Mutations in a nanobody designed against a bacterial peroxiredoxin

Starting nanobody: DVQLVESGGGLVQPGGSLRLSCAASGRSVSNNLMGWFRQAPGKEREFVVAITISGEILDAVSLEGRFTISRDNAKNTVYLQINSLRPEDTAVYYCASEYLLYGGRPSSPDNYDYWGQGTLVTVSS

Target peroxiredoxin: MKKTLGIYVTSDRHLEQLMLLCKAARKKDVAVKVFFTHEGTRLCTDLQLKELAGMVDVALCKVGFESLKLDESESVLDSKAYSSQSWHAEMIYDCDRYLTF

Backbone model:
């Protein structure tokens, strides 16, 4: 039985809670997709985020990234993770469950 | 300058064991997802095993636990221990690293942005 958890990250204040949730879901063999948007896109420069490598799929709102004038050279995310919010919202909507931070 | 150099390949007998090494430079093995892949002649590159930054080991179920990854942070090196070798294990073995985060599937070669040149393991039939 396949289960997928979608997580919208709209704030930059809950990284530790996000990390704990992702790790717990992976221990239960739940696939995880994380989408960074709004102020949550600021987390793309936090090195702690790399601990999710091998655990989750990540994407971030490209419009939000550009609007906040974030520096791509400081981002830990691959360029393939940058996407429009409408496409990722549609993908997250198809998940079995979703949460918002 | 990021470099991954595999070593330890060679000719082995069925039932034997082999330990491969992947020496990294330019990036720390403890701060990146590290993985091993293999490619047999005429086949696609196949996932073997990976180790996460936290030390969690993620292996291909089809390989029945015969492949074990470990790392030595002081030597900046990752190892692949291969036990109970079979002729179908004959392949070029590649070390890989994911420096920039994208996907959560360590089994996907597309998640890895740095690759070694490979080391050949031949299991005699």
């Amino acid at each position: 039985m396949k289960k997928t958890l979608g997580i919208y990250v709209t704030s930059d204040r809950h990284l530790e809670q996000l990390m704990l949730l992702c790790k717990a879901a992976r221990k239960k063999d739940v696939a995880v997709k994380v989408f960074f948007t709004h102020e949550g896109t600021r987390l793309c420069t936090d090195l702690q985020l790399k601990e999710l490598a091998g655990m989750v799929d990540v994407a971030l709102c490209k419009v939000g990234f550009e609007s906040l004038k974030l520096d791509e050279s400081e981002s830990v995310l691959d360029s393939k993770a940058y996407s429009s919010q409408s496409w990722h919202a549609e993908m997250i909507y198809d998940c079995d469950r979703y949460l918002t931070f | 300058d990021v470099q991954l150099v595999e070593s330890g390949g060679g000719l082995v007998q069925p039932g034997g064991s082999l330990r491969l090494s992947c020496a990294a430079s330019g990036r720390s093995v403890s701060n990146n997802l590290m993985g091993w892949f293999r490619q047999a002649p005429g086949k696609e590159r196949e996932f073997v095993v990976a180790i996460t930054i936290s030390g969690e080991i993620l292996d291909a179920v089809s390989l029945e636990g015969r492949f074990t990854i470990s790392r030595d942070n002081a030597k900046n090196t990752v190892y692949l221990q291969i036990n109970s070798l079979r002729p179908e294990d004959t392949a070029v073995y590649y070390c890989a690293s994911e420096y920039l985060l994208y996907g959560g599937r360590p089994s996907s070669p597309d998640n890895y942005d740095y690759w070694g040149q490979g080391t050949l393991v031949t299991v005699s039939s």

The starting design sat on the target mainly through CDR3, with residues numbered sequentially along each chain. Binder L101 lay among target L49, L52, A53, V58 and L77, while the backbone of binder L101, Y102 and G104 formed hydrogen bonds with target V76, D78, V58 and V56. CDR1 and CDR2 met the target around K50 and E51. All structures, and every gain, loss or preservation of binding, came from computation rather than experiment.

Step 1. N31R, G103R and P106T together were predicted to improve binding. In CDR3, R103 formed salt bridges with target D57 and E90, despite nearby target K33, where glycine had made little contact. Binder R31 lost a backbone hydrogen bond to target K50, and T106 stayed against target G54. The new charge pairing was a plausible but unisolated cause. This became the working design.

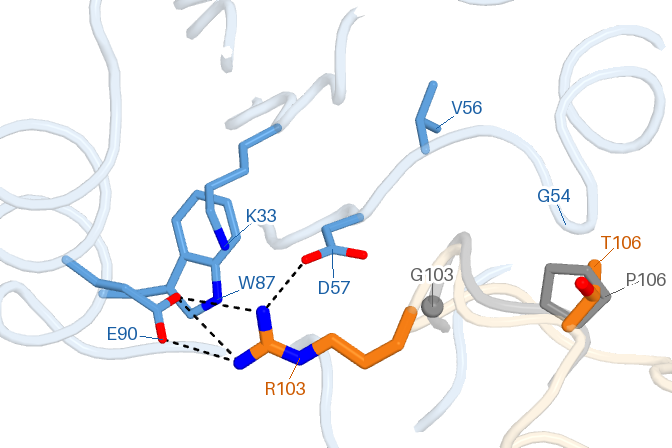
G103R and P106T near target K33, G54, D57 and E90, with old side chains gray, new ones orange and target residues blue. Dashes in these pictures mark polar contacts in a single prediction; the discussion ignores those that don't recur across predictions.

Step 2. With I53V and E56W in CDR2, the nanobody was predicted to bind better. Valine preserved contact with target K50 and E51. Glutamate had only grazed the target, whereas tryptophan rested against target K27, whose long aliphatic stem can suit an aromatic ring. Both were kept.

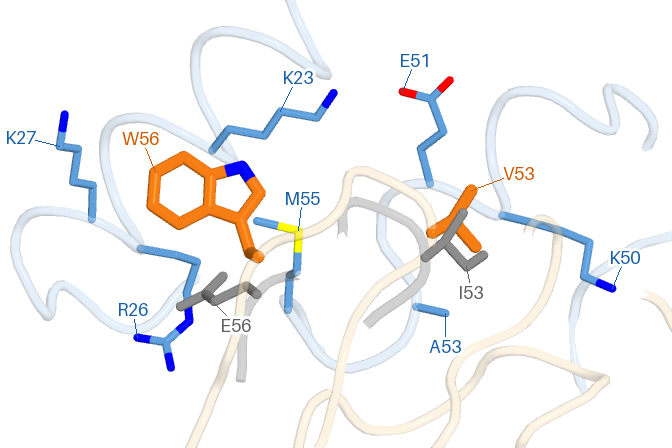
I53V and E56W near target K27, K50 and E51.

Step 3. N32D, S54D and Y99Q were jointly predicted to boost binding. Binder D32 turned a hydrogen bond with target K50 into a salt bridge, and binder D54 gained one with target K23, although close to target E51. Q99 retained its backbone bond to target K50. Matching acids to these lysines probably helped, and all three were carried forward.

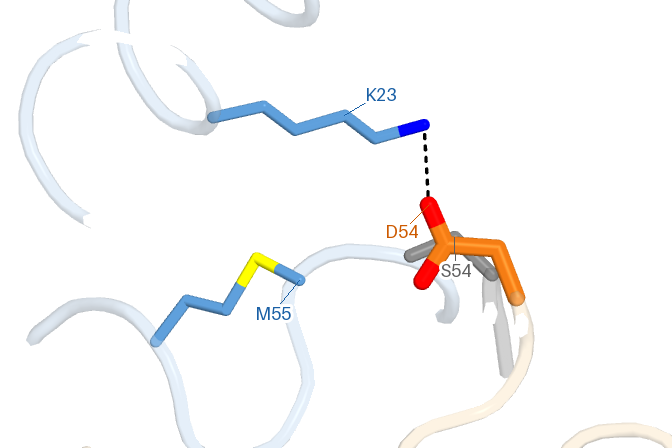
S54D near target K23 and M55.

Step 4. L100Y, L101Q and G104L in CDR3 were predicted to be very harmful. The variant could not be placed reliably. Glutamine would put a polar group among the hydrophobic target residues that had surrounded binder L101, but any of the mutations could have contributed. None was kept.

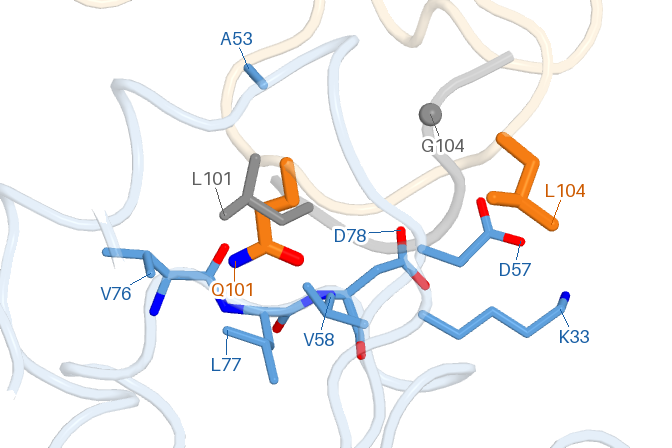
L101Q and G104L near target D57, V58 and L77, with the variant laid onto the earlier pose.

Step 5. R105D was predicted to be helpful and joined the working design. This CDR3 arginine had originally paired with target D57, but by now it made no lasting contact, and neither did aspartate. Neighbouring binder T106 traded a hydrogen bond to target G54 for simple contact. The contacts did not explain the gain.

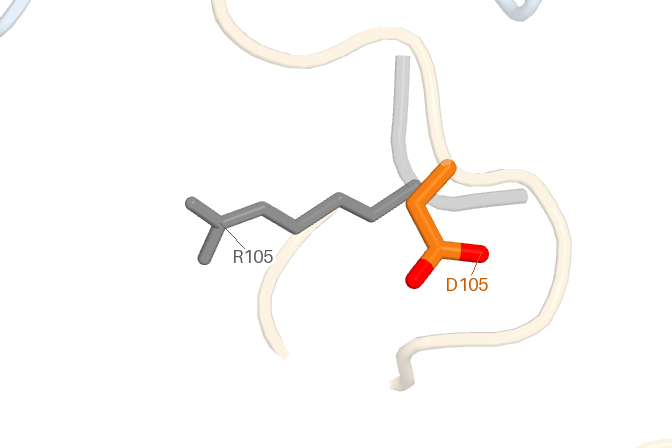
R105D, with no target residue close enough to be drawn.

Step 6. D54E in CDR2 reduced predicted binding. Glutamate kept the salt bridge to target K23 and leaned against that lysine, but also approached target E51. The longer acid may have fitted less comfortably between these opposite charges, and aspartate stayed.

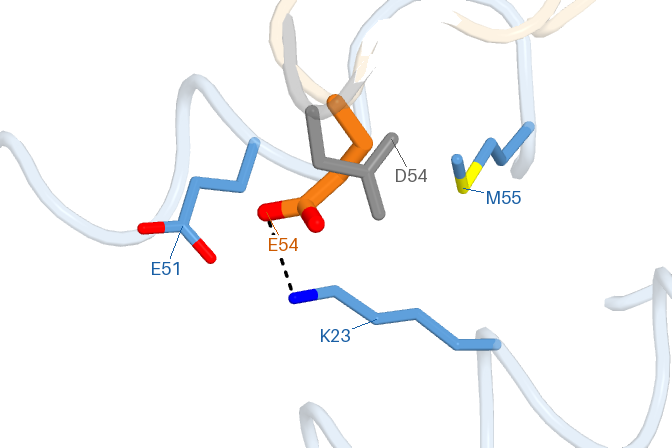
D54E near target K23, E51 and M55.

Step 7. L33Y, Q99E and L100H were predicted to diminish binding sharply and were discarded. Each preserved its predecessor's contacts: Y33 with target A53 and G54, E99 with target K50, and H100 with target V76, L77 and D78. Placing more polar groups near target D78 and a hydrophobic surface may have been costly, but the contacts gave no clear reason.

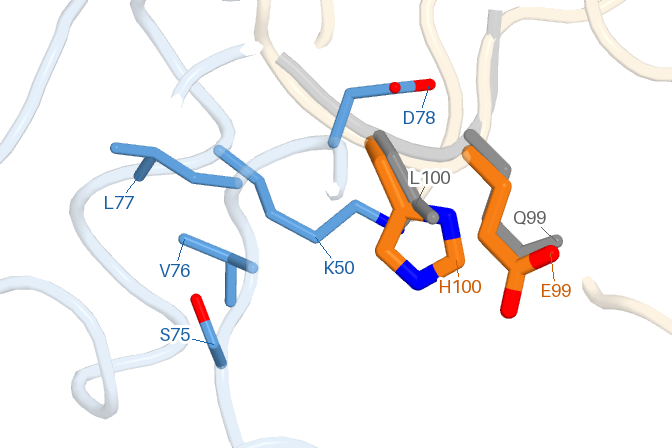
L100H and Q99E near target K50, V76, L77 and D78.

Step 8. L100W and L101F left predicted binding essentially unchanged. Tryptophan covered target V76 to D78 as leucine had. Phenylalanine kept the backbone bonds and additionally reached target L52 and V58. The site appeared to accept this larger hydrophobic pair without benefit, so the leucines remained.

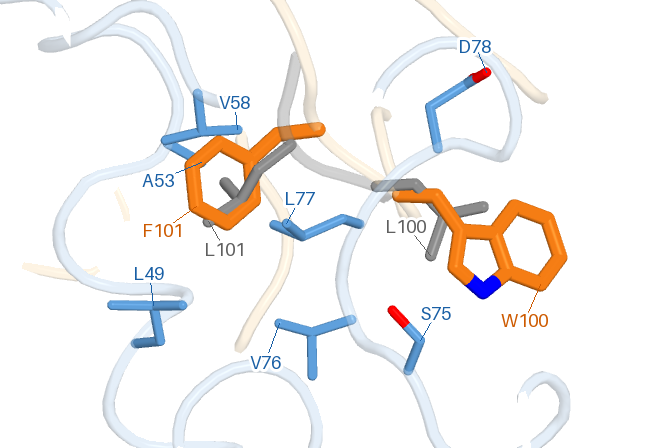
L101F and L100W near target L49, V58, V76 and L77.

Step 9. The variant with D32E, L100V and Y102R was predicted to bind much worse. No dependable pose emerged. The mutations lengthened the acid facing target K50, shrank the side chain over target V76, and put a positive charge where tyrosine had met target K80 and A81. Their effects could not be separated, and all were dropped.

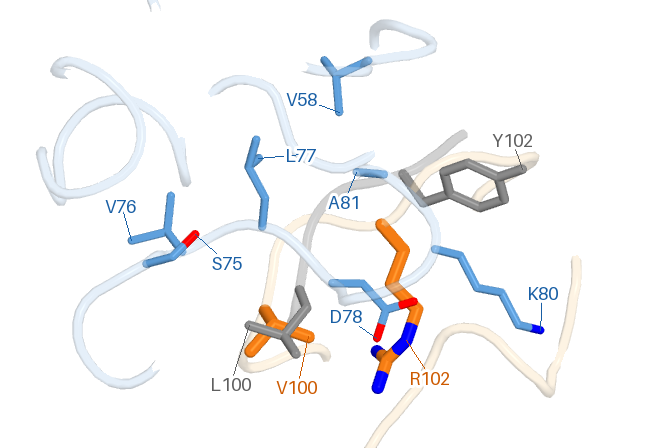
Y102R and L100V near target V76, K80 and A81.

Step 10. G104L alone greatly reduced predicted binding. Leucine kept the backbone bonds to target V56 and D57 and added contact with target G54, M55 and V56, so lost contacts were not the explanation. This CDR3 position may need glycine's small size or backbone freedom, which could also account for step 4. Glycine was retained.

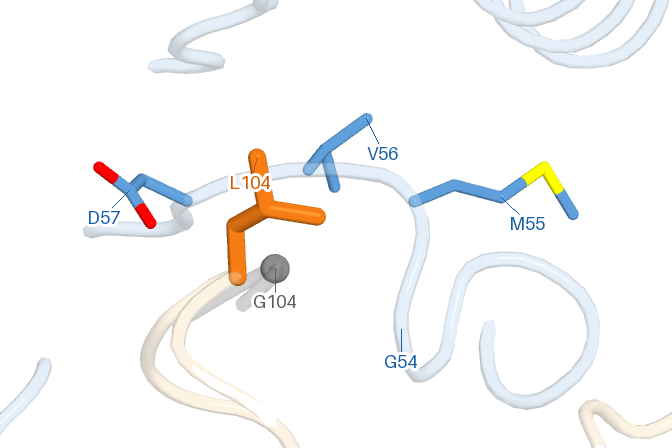
G104L near target G54, M55, V56 and D57.

Step 11. L100G and L101Y were predicted to be severely harmful and were set aside. The model settled on no trustworthy pose. Glycine removed the side chain covering target V76 to D78, and tyrosine would bring a hydroxyl into the hydrophobic site by target L49. Either might explain the difference from step 8.

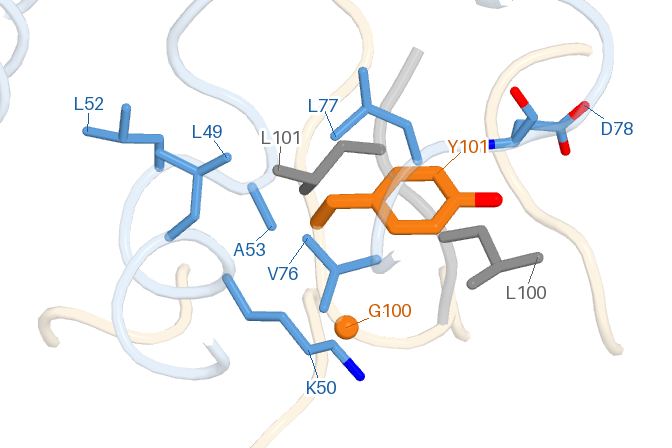
L101Y and L100G near target L49, A53 and V76, with the variant laid onto the earlier pose.

Step 12. After D32K, L58Y and R103K, predicted binding was much reduced. Binder K32 lost the salt bridge to target K50, consistent with repulsion between lysines. K103 still paired with target D57 but no longer with E90, while binder Y58, like leucine, only brushed target R26. The lost charge pairs were likely contributors, and the working design stood.

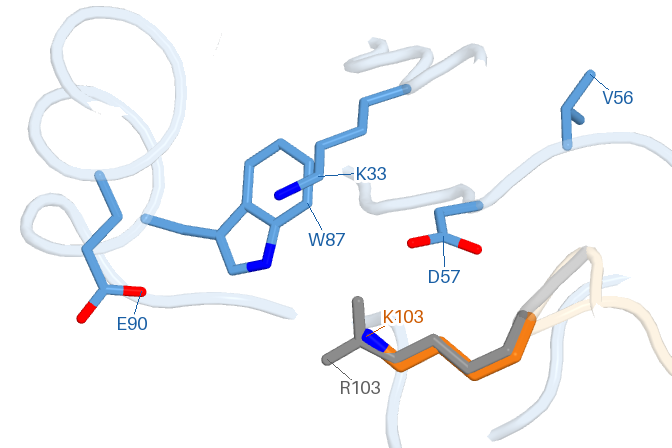
R103K near target K33, D57 and E90.

Step 13. D32N, T52R and G104Y were predicted to diminish binding heavily. Binder N32 offered target K50 only a hydrogen bond, and R52 brought positive charge near target R26. Y104 spread over target G54 to D57 but lost the backbone bond to V56. Binder D54 also parted from target K23. With several possible causes, the set was not kept.

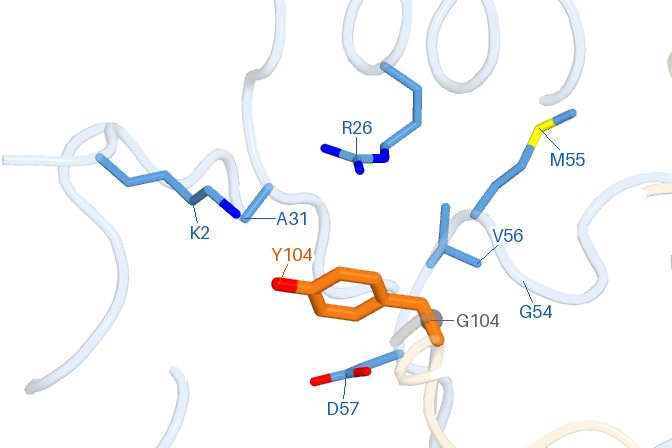
G104Y near target G54, M55, V56 and D57.

Step 14. With L101I and Y102N, the nanobody was predicted to bind far worse. Isoleucine preserved leucine's contacts. Asparagine, however, lost the backbone bond to target V58 and the contact with K80 and A81, touching D78 instead. This pointed toward the loss of binder Y102, without isolating it. Both were discarded.

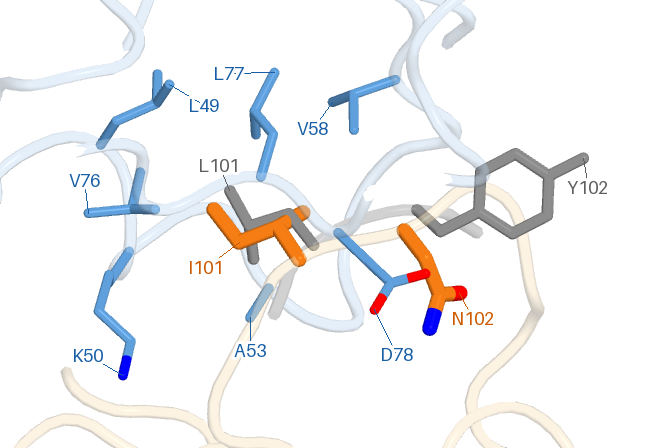
L101I and Y102N near target L49, V58, L77 and D78.

Step 15. V53N was predicted to be harmless, though no improvement, and valine stayed. Both side chains lay against target E51, suggesting that this CDR2 position tolerated polarity. Elsewhere, binder D54 lost its salt bridge to target K23 while binder R31 gained one to target E51.

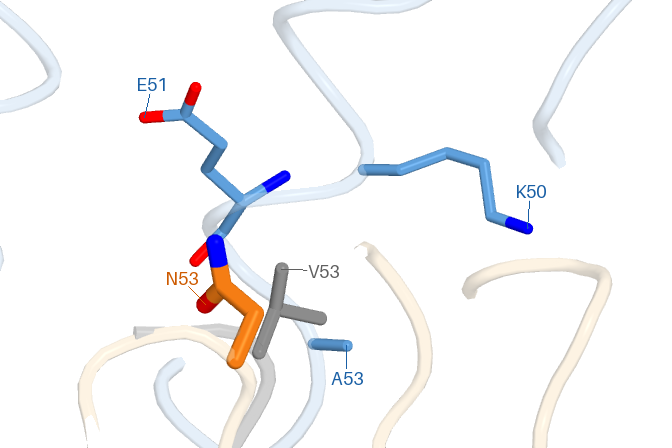
V53N near target K50, E51 and A53.

Step 16. Y102D by itself was predicted to be highly harmful and was dropped. The complex could no longer be modelled with confidence. Together with the arginine and asparagine variants, this suggested that the tyrosine ring, lying against target K80 and A81, held CDR3 in register with target V58.

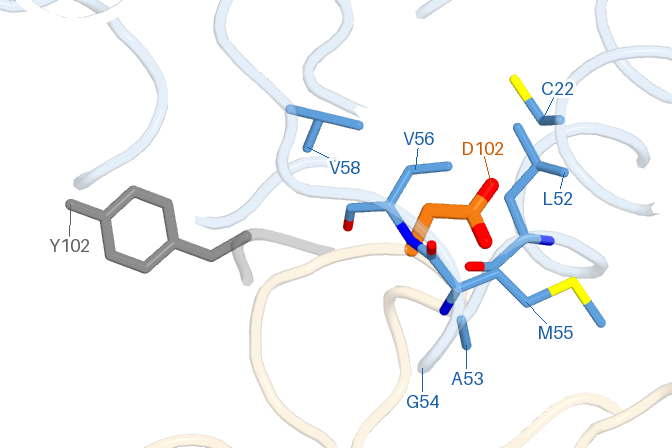
Y102D near target A53, V56 and V58, with the variant laid onto the earlier pose.

Step 17. R31L, L101P and D113S cut predicted binding steeply. The pose was again uncertain. Proline lacks an amide hydrogen and probably disrupted the backbone pairing of binder L101 with target V76 and D78. The variant also replaced the arginine lying against target L47 and K50, so the cause remained open. None was retained.

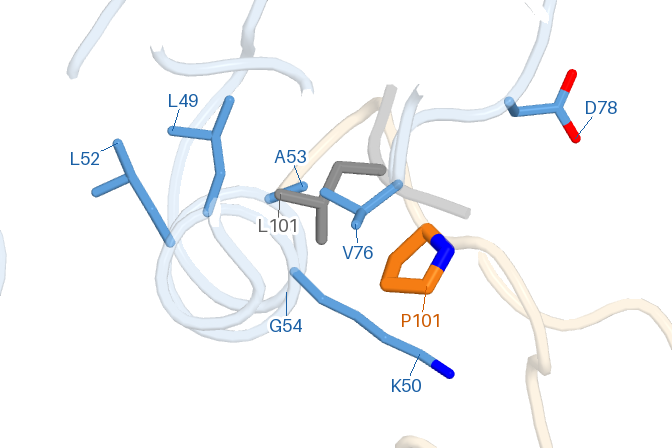
L101P near target L49, A53, V76 and D78.

Step 18. V29I, T52L and D113N were predicted to boost binding and were adopted. Binder L52 touched target G54 as well as M55, where threonine had met only the methionine. N113 removed a negative charge beside target D78, and position 29 stayed out of steady contact. Better hydrophobic contact and relieved repulsion were both plausible contributors.

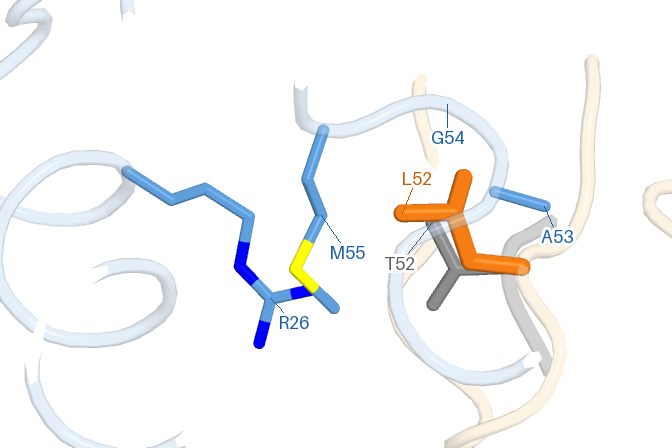
T52L near target R26, G54 and M55.

The best design combined the mutations of steps 1, 2, 3, 5 and 18. It had a confidently modelled interface and was predicted to bind far better than the start.

Final nanobody: DVQLVESGGGLVQPGGSLRLSCAASGRSISRDLMGWFRQAPGKEREFVVAILVDGWILDAVSLEGRFTISRDNAKNTVYLQINSLRPEDTAVYYCASEQLLYRGDTSSPDNYNYWGQGTLVTVSS

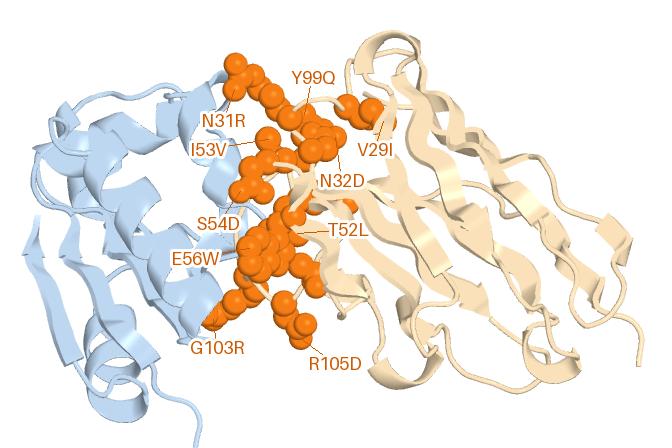
The final complex, with the target pale blue, the binder pale orange and side chains that differ from the start shown as orange spheres.

The predictions favored an intact CDR3 core, with its backbone bonded to target V56, V58, V76 and D78. This meant hydrophobic side chains at binder positions 100 and 101, tyrosine at 102 against target K80 and A81, and glycine at 104. Around that core, though on evidence from combined mutations, they favored binder R103 toward target D57 and E90, D32 toward target K50, L52 on target M55, W56 against target R26 and K27, and a neutral residue at 113 beside target D78. Binder position 54 preferred aspartate to glutamate, pairing with target K23 or, in the final model, R26. They disfavored replacing binder Y102 with a charged or small polar residue and adding bulk at 104. Less certainly, they also disfavored polar residues or proline at binder positions 100 and 101, and positive charge facing target K50 from position 32 or target R26 from position 52.